Substitutions in a minibinder against a Pseudomonas DUF4376 domain-containing protein

The target is a DUF4376 domain-containing protein from Pseudomonas: MFADEAQTKIVAVFSCPQEEGIYANLGVVEPQDQRYLTYMSESSADPQLSPSQIIAAERYRREGIGIVVGSMAIETSRDSQALIASTGLSAILDPGYRCNFKTLNGFVEIGAEQILAIAKAVRSHVQACFDRELDLLRALEARTYKDEMLAEGWPLSPPITAHQ

The starting binder is: SVADLEFLLDWFQFMLADLQEQYATYGAEEDRRMIVKLQGNIADAKAVLAIVRREDADRRSGRR

Co-folded model of the target and the binder:
Amino acid sequence: MFADEAQTKIVAVFSCPQEEGIYANLGVVEPQDQRYLTYMSESSADPQLSPSQIIAAERYRREGIGIVVGSMAIETSRDSQALIASTGLSAILDPGYRCNFKTLNGFVEIGAEQILAIAKAVRSHVQACFDRELDLLRALEARTYKDEMLAEGWPLSPPITAHQ
Amino acid sequence: SVADLEFLLDWFQFMLADLQEQYATYGAEEDRRMIVKLQGNIADAKAVLAIVRREDADRRSGRR
Repeated sequence: MFADEAQTKIVAVFSCPQEEGIYANLGVVEPQDQRYLTYMSESSADPQLSPSQIIAAERYRREGIGIVVGSMAIETSRDSQALIASTGLSAILDPGYRCNFKTLNGFVEIGAEQILAIAKAVRSHVQACFDRELDLLRALEARTYKDEMLAEGWPLSPPITAHQ
Repeated sequence: SVADLEFLLDWFQFMLADLQEQYATYGAEEDRRMIVKLQGNIADAKAVLAIVRREDADRRSGRR
């Protein structure tokens, strides 16, 4: 079991080296925490998990917490993201497309317009998670990072007004 | 629309890149199957995008 609290093997944190992640010094640390999680498991200790890896693991966990669109509770795991995006492609090809879409509340029949709205909401949630990760990585580089920041500022988290 | 297709294509490519790194590191079979699926989705999205771009170009040229 990894010491990533709540994540069971929530898989690797992704960091595209292009536009989102140009942190030369921090960017050399692997964005895929799974490799480090496996390494830590073999050595039975977790003293080498870098702050950037901890942040990326938390971003991955926050990415998958789900969102609400209208009255629908939408799962946002990477598998669900892929399914939502591919369903969106079907919706573009066929304006009359309808499907029974699985939500956390059960199956709901939705049409092409609703499918695309869900896709955009999910993508926005994912982007907000990556944007927060970027903010925390910048705080590490500027040496203004504090441990409590890891629990703050994520989409759908408790309001960060508690920090004000 | 072209913007919606570009949005989905970018998202598929984002997911694929992340999953390929994960698979290269850990070799999980479930990840391999998802990679194949994402590659298919990307190919489909590119094919659709070519069609929609042509239709948009025809519309803008006043061919309707």

All structures and effects on binding are computed predictions, presumably reasonable but not measured.

Q: What does Glu21→Tyr/Gln22→Asn/Met34→Ile, which spans both helices, do to the starting binder?

A: Predicted binding is weaker, so the start remains the parent sequence, on which the next step builds. Binder positions 21 and 22 have little contact with the target before or after. Met34 lies against target Asp79 and Ala82, whereas the branched Ile keeps only Asp79, and the binder shifts. That may contribute, but the substitutions cannot be judged separately.

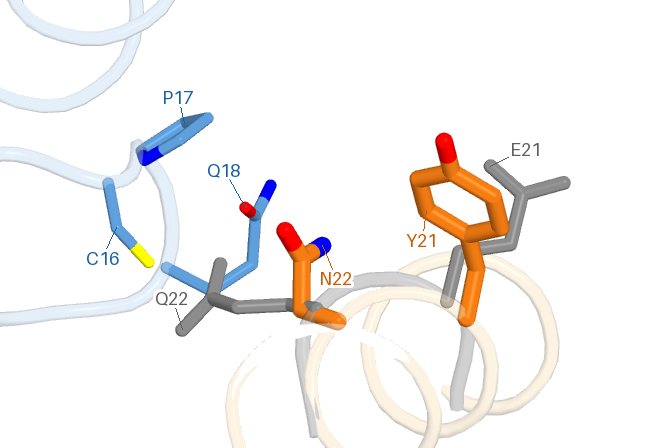
Glu21→Tyr/Gln22→Asn with the old binder laid onto the new pose, showing old side chains in gray, new ones in orange and target Cys16, Pro17 and Gln18 in blue. In every panel, a dashed line is a polar contact in that particular model; the text goes by what most predictions agree on, which may be fewer bonds.

Q: How does Met15→Phe fare in the first helix?

A: It brings a large predicted loss. Met15 rests on target Gln81 and Ala82. Phe keeps these and reaches Arg78, but the binder moves. A rigid ring probably fits here less well than a flexible chain, even though it touches more of the target.

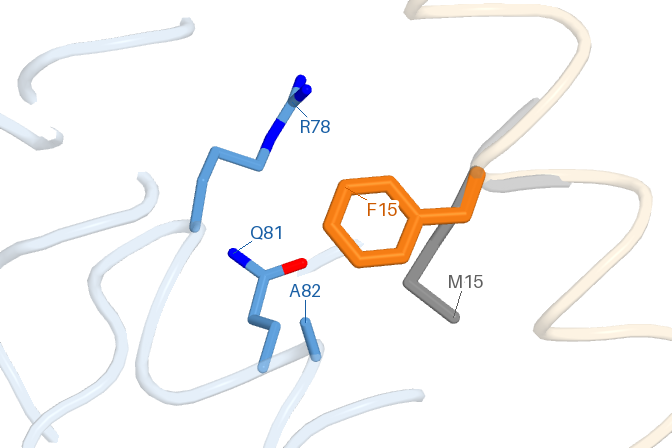
Met15→Phe beside target Arg78, Gln81 and Ala82, with the old binder overlaid on the new pose.

Q: What follows from Phe7→Asp, earlier in that helix?

A: Predicted binding is much weaker. The ring lies across target Ala119, Lys120 and Arg123, while the short Asp only grazes Arg123. The binder repositions, and a new salt bridge from its Asp18 to target Arg59 does not compensate. Lost packing and the low helix propensity of Asp are both possible causes.

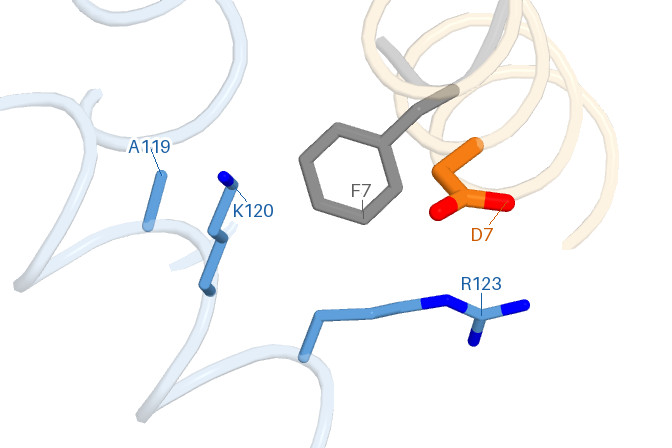
Phe7→Asp with target Ala119, Lys120 and Arg123.

Q: What is the effect of Leu19→Thr, also in the first helix?

A: This step is a predicted gain, and Thr19 joins the parent sequence. Leu has no lasting target contact, whereas Thr lightly touches target Arg78. In the adjusted pose, binder Phe14 also meets target Arg123. A small hydroxyl-bearing side chain plausibly suits the charged Arg78 better than a hydrocarbon does.

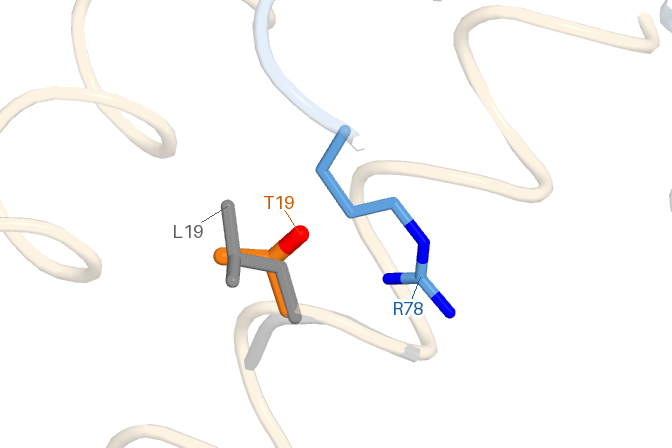
Leu19→Thr near target Arg78, with the old binder overlaid on the new pose.

Q: How does the second helix respond to Asn41→Val?

A: The predicted loss is large. Both side chains just brush target Ser86 and Leu89, so local contacts do not explain it. Elsewhere, binder Trp11 and Phe14 part from target Ile84 and Val126 respectively, while binder Lys37 gains a salt bridge to target Asp79. The branched Val may disturb how the helices sit together.

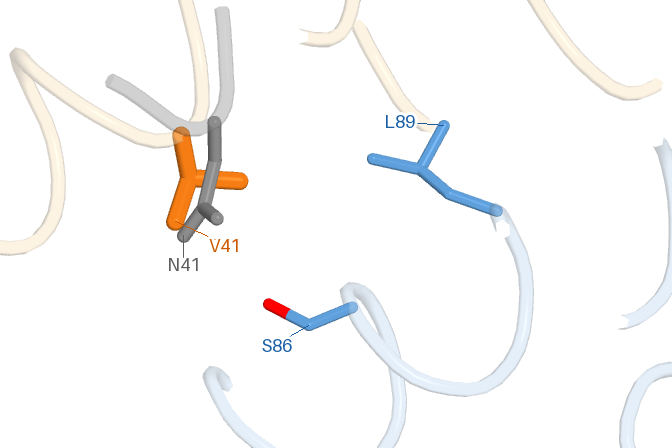
Asn41→Val with target Ser86 and Leu89.

Q: What happens with Ala28→Trp, in the loop between the helices?

A: Predicted binding is about the same, and Ala stays. Ala28 makes no stable contact, and even the bulky Trp only skims target Phe14, apparently burying too little surface to matter.

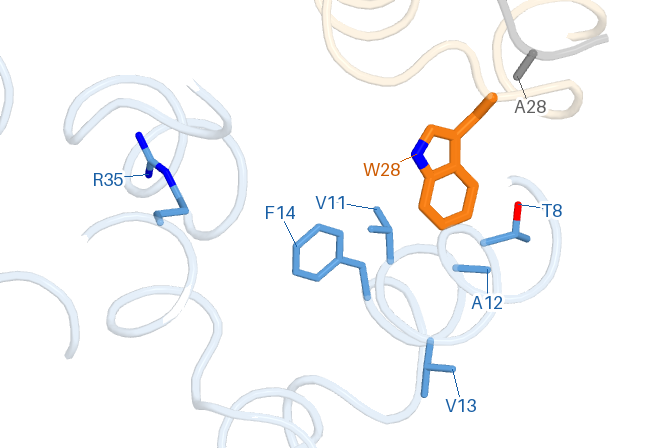
Ala28→Trp with nearby target residues, including Val13, Phe14 and Arg35.

Q: What does Gln22→Arg do, late in the first helix?

A: Predicted binding is stronger, and Arg22 is carried forward. Gln has no regular partner in the parent sequence, but the longer Arg lies against target Tyr60, and aromatic rings are generally good partners for its flat, charged tip. The binder also shifts, bringing its Met15 onto target Arg78, so the benefit may not be purely local. It comes despite binder Asp18 nearing the like-charged target Glu63.

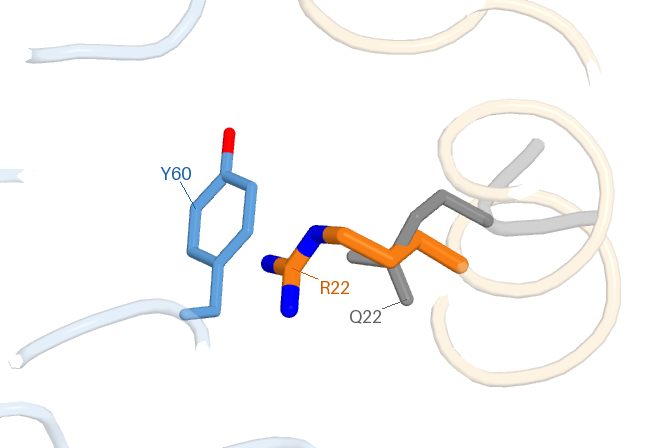
Gln22→Arg with target Tyr60.

Q: How does Phe7→Val/Asp31→Ser/Ala45→Glu, across both helices, compare with the parent sequence?

A: It gives a predicted loss. Val7 gives up the ring's contacts, Ser31 loses a faint touch on target Tyr60, and Glu45 hardly meets target Leu89, where Ala sat snugly. The salt bridge from binder Asp4 to target Lys120 also breaks as the pose changes. A charge beside Leu89 looks unfavorable, but no single substitution can be blamed.

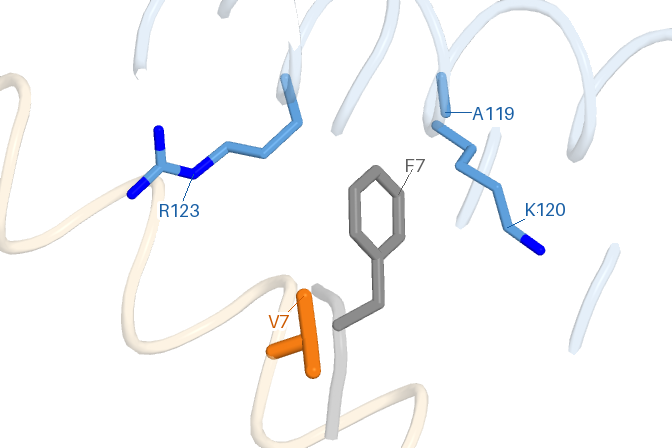
Phe7→Val with target Ala119, Lys120 and Arg123.

Q: What comes of Glu21→Ala in the first helix?

A: The prediction is essentially unchanged, and Glu stays. Neither residue engages the target, so this charge seems to matter little to the interface.

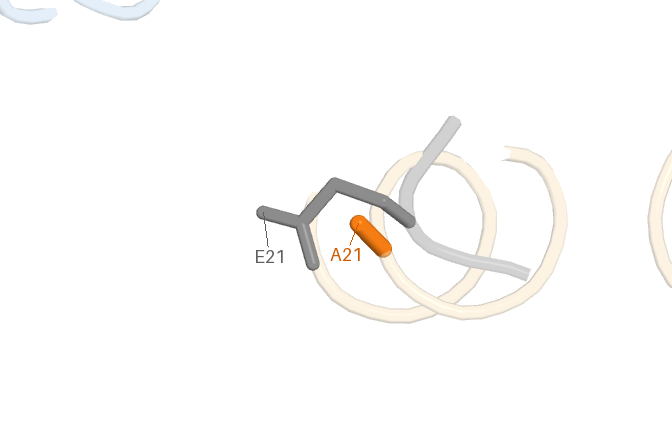
Glu21→Ala, with no target residue close enough to draw.

Q: And Arg64→Gln, at the binder's C-terminus?

A: Predicted binding holds level, and the substitution is not kept. This loop position finds no lasting partner on the target, whether charged or neutral.

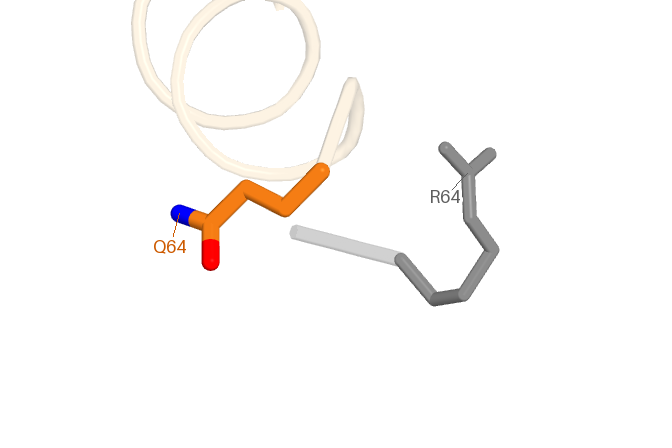
Arg64→Gln, with the old binder overlaid on the new pose and no target residue nearby.

Q: What does Phe14→Asp do, midway along the first helix?

A: There is no clear predicted change, so the parent sequence stands. Phe14 packs against target Arg123 and Phe130. Asp instead forms a salt bridge with Arg123 in a shifted pose, and the charge pair may roughly repay the lost packing.

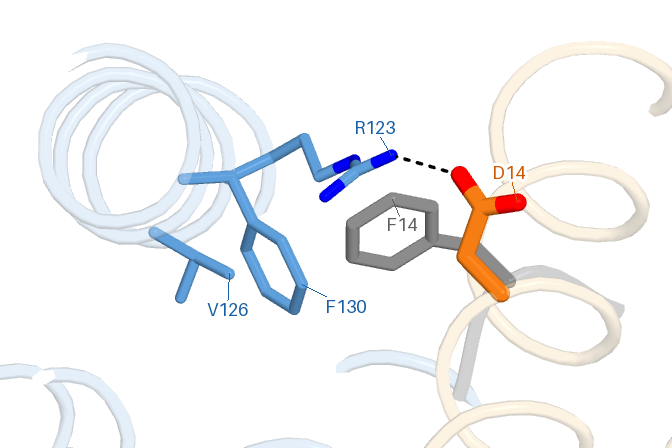
Phe14→Asp with target Arg123, Val126 and Phe130.

Q: How does Leu8→Tyr fare in the same helix?

A: It is predicted to be neutral and is not adopted. Leu8 sits on target Ala85, Gly88 and Leu89, and Tyr extends this to Ile92, Leu116 and Ala119. However, the binder moves, and its Asp4, Phe7 and Trp11 lose target Lys120, Ala119 and Ile84 respectively. The larger ring seems to gain contact at its neighbors' expense.

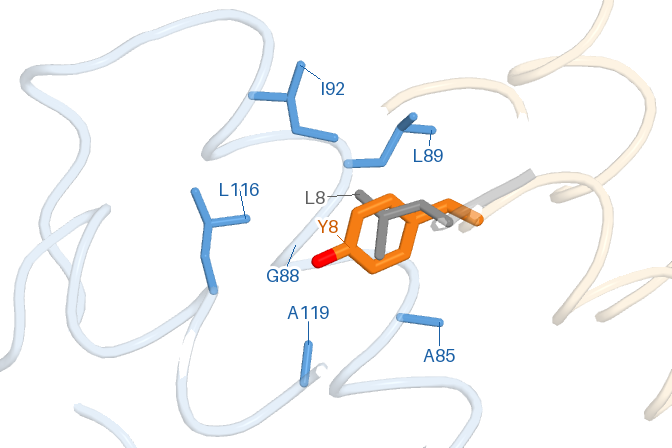
Leu8→Tyr with target Ala85, Gly88, Leu89, Ile92, Leu116 and Ala119.

Q: What is the result of Val48→Ile in the second helix?

A: Predicted binding hardly changes, and Val remains. Val48 contacts target Leu89 and Leu93. Ile keeps only Leu93, while binder Phe12 picks up Leu89 as the pose adjusts. Either aliphatic residue appears to suit this hydrophobic patch.

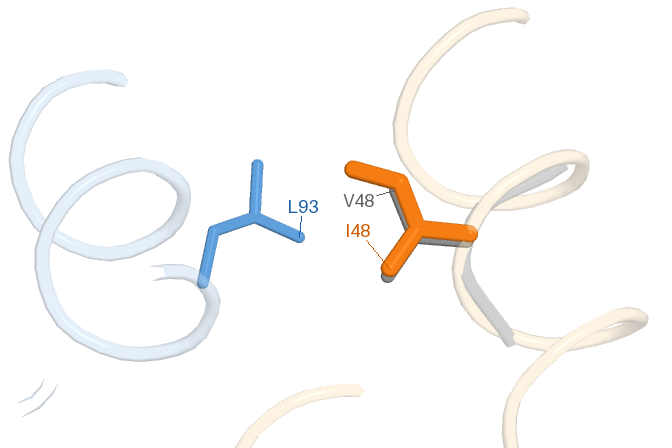
Val48→Ile beside target Leu93, with the old binder overlaid on the new pose.

Q: What happens with Phe7→Glu in the first helix?

A: Predicted binding is about equal, and Phe stays. Glu loses the packing on target Ala119, Lys120 and Arg123 without forming a salt bridge, so the contacts do not explain this tolerance. Losing the ring therefore seems insufficient to account for the Asp result. Glu favors helices more than Asp does, though the parent sequence also differs between those steps.

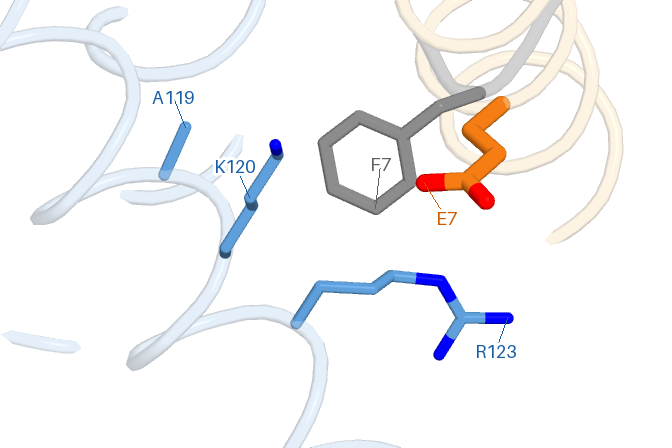
Phe7→Glu with target Ala119, Lys120 and Arg123.

Q: How does the same helix take Met15→Tyr?

A: Predicted binding is far weaker. Met15 now touches target Arg78, Gln81 and Ala82. Tyr loses Ala82, the binder shifts, and its Trp11 and Phe14 leave target Ile84 and Arg123 respectively. Together with the Phe variant, this suggests that the site accommodates aromatic rings poorly.

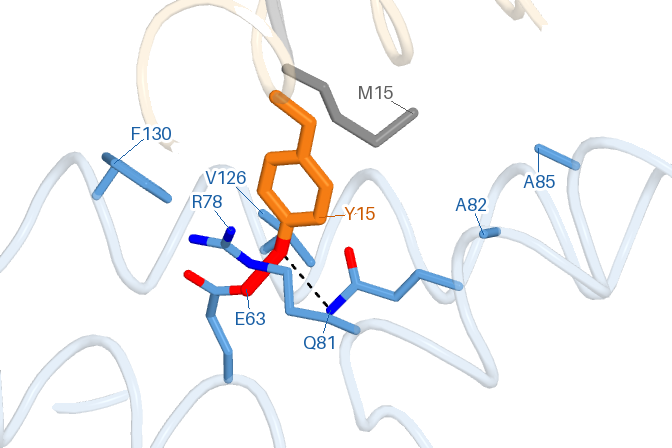
Met15→Tyr with surrounding target residues, including Arg78, Gln81 and Ala82.

Q: What does Phe12→Arg do, one turn away?

A: The result is a predicted loss. Phe12 covers target Ala85 and Ser86. Arg keeps Ala85 and hydrogen-bonds to Ser86, but binder Met15 slips off target Ala82. The hydrogen bond probably cannot repay the cost of partly burying a charge in place of a nonpolar ring.

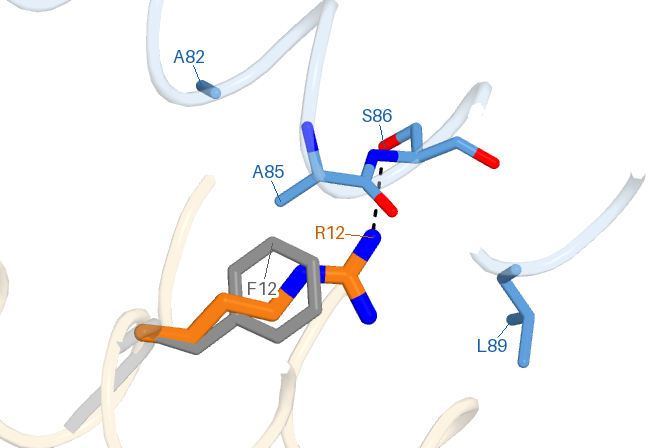
Phe12→Arg with target Ala82, Ala85, Ser86 and Leu89.

Q: How does Leu5→Ala/Phe14→Leu/Arg64→Gln, in the first helix and the tail, turn out?

A: It yields a predicted gain, and all three substitutions enter the parent sequence. Ala5 retains only a trace of Leu's contact with target Ile92, and Leu14 keeps target Phe130 but releases Arg123. Meanwhile binder Phe12, Val48 and Ile51 gain target Leu89, Ile92 and Leu93 respectively. Smaller side chains may let the binder settle onto this hydrophobic patch. Arg64→Gln is neutral alone, which points toward the other two without separating them.

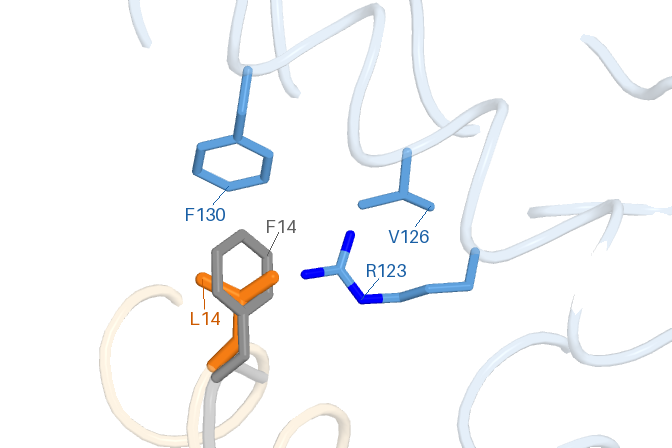
Phe14→Leu with target Arg123, Val126 and Phe130.

Q: What follows from Phe7→His/Tyr26→Ala/Asp44→Pro, spread over both helices?

A: Predicted binding stays much the same, and none is kept. His7 loses the Phe contacts, Ala26 loses Tyr's contact with target Leu49, and Pro44, like Asp, just grazes target Leu89. Proline usually strains a helix, and the contacts do not show why this combination is tolerated.

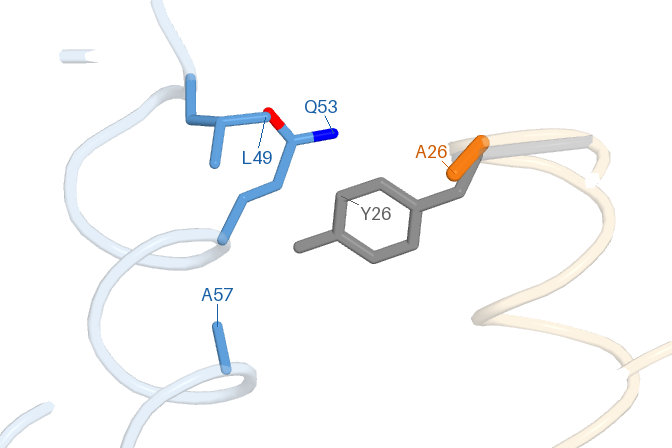
Tyr26→Ala with target Leu49, Gln53 and Ala57.

Q: What is the effect of Glu6→Leu, early in the first helix?

A: Neither a gain nor a loss is predicted, so Glu stays. Neither side chain holds a target contact, which presumably leaves the added hydrophobic surface unused.

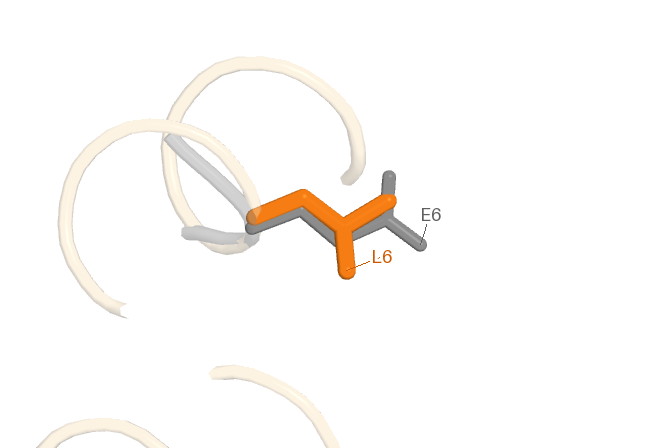
Glu6→Leu, with no target residue close enough to draw.

The best design of the series carries Leu5→Ala/Phe14→Leu/Leu19→Thr/Gln22→Arg/Arg64→Gln. Its predicted binding is far stronger than that of the start, and its interface is modelled with confidence.

Its sequence is: SVADAEFLLDWFQLMLADTQERYATYGAEEDRRMIVKLQGNIADAKAVLAIVRREDADRRSGRQ

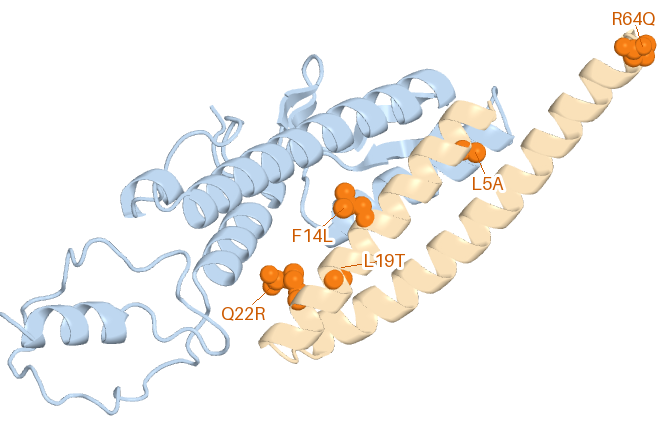
The final complex, with the target pale blue, the binder pale orange and side chains that differ from the start as orange spheres.

The predictions favor a binder that lays a largely nonpolar face along the target helix from Gln81 to Leu93. Binder Leu8, Trp11, Phe12 and Met15 form its center, with a flexible Met preferred at 15 and Phe preferred over Arg at 12. Trp11, which is never varied, also hydrogen-bonds to target Gln81. Small or aliphatic residues at binder positions 45, 48 and 51 cover target Leu89, Ile92 and Leu93, and Leu at 14 suffices against target Phe130.

Around this face, the predictions favor binder Thr19, which ends up hydrogen-bonded to target Arg78, and binder Arg22 against target Tyr60. Binder Asp4 forms a salt bridge with target Lys120, as does binder Asp18 with target Arg59 and Arg78. The substitutions tried singly at binder positions 6, 21, 28 and 64 make little predicted difference. The choices to avoid in the binder, by these predictions, are aromatic rings at 15, Asp at 7, Val at 41 and Arg at 12.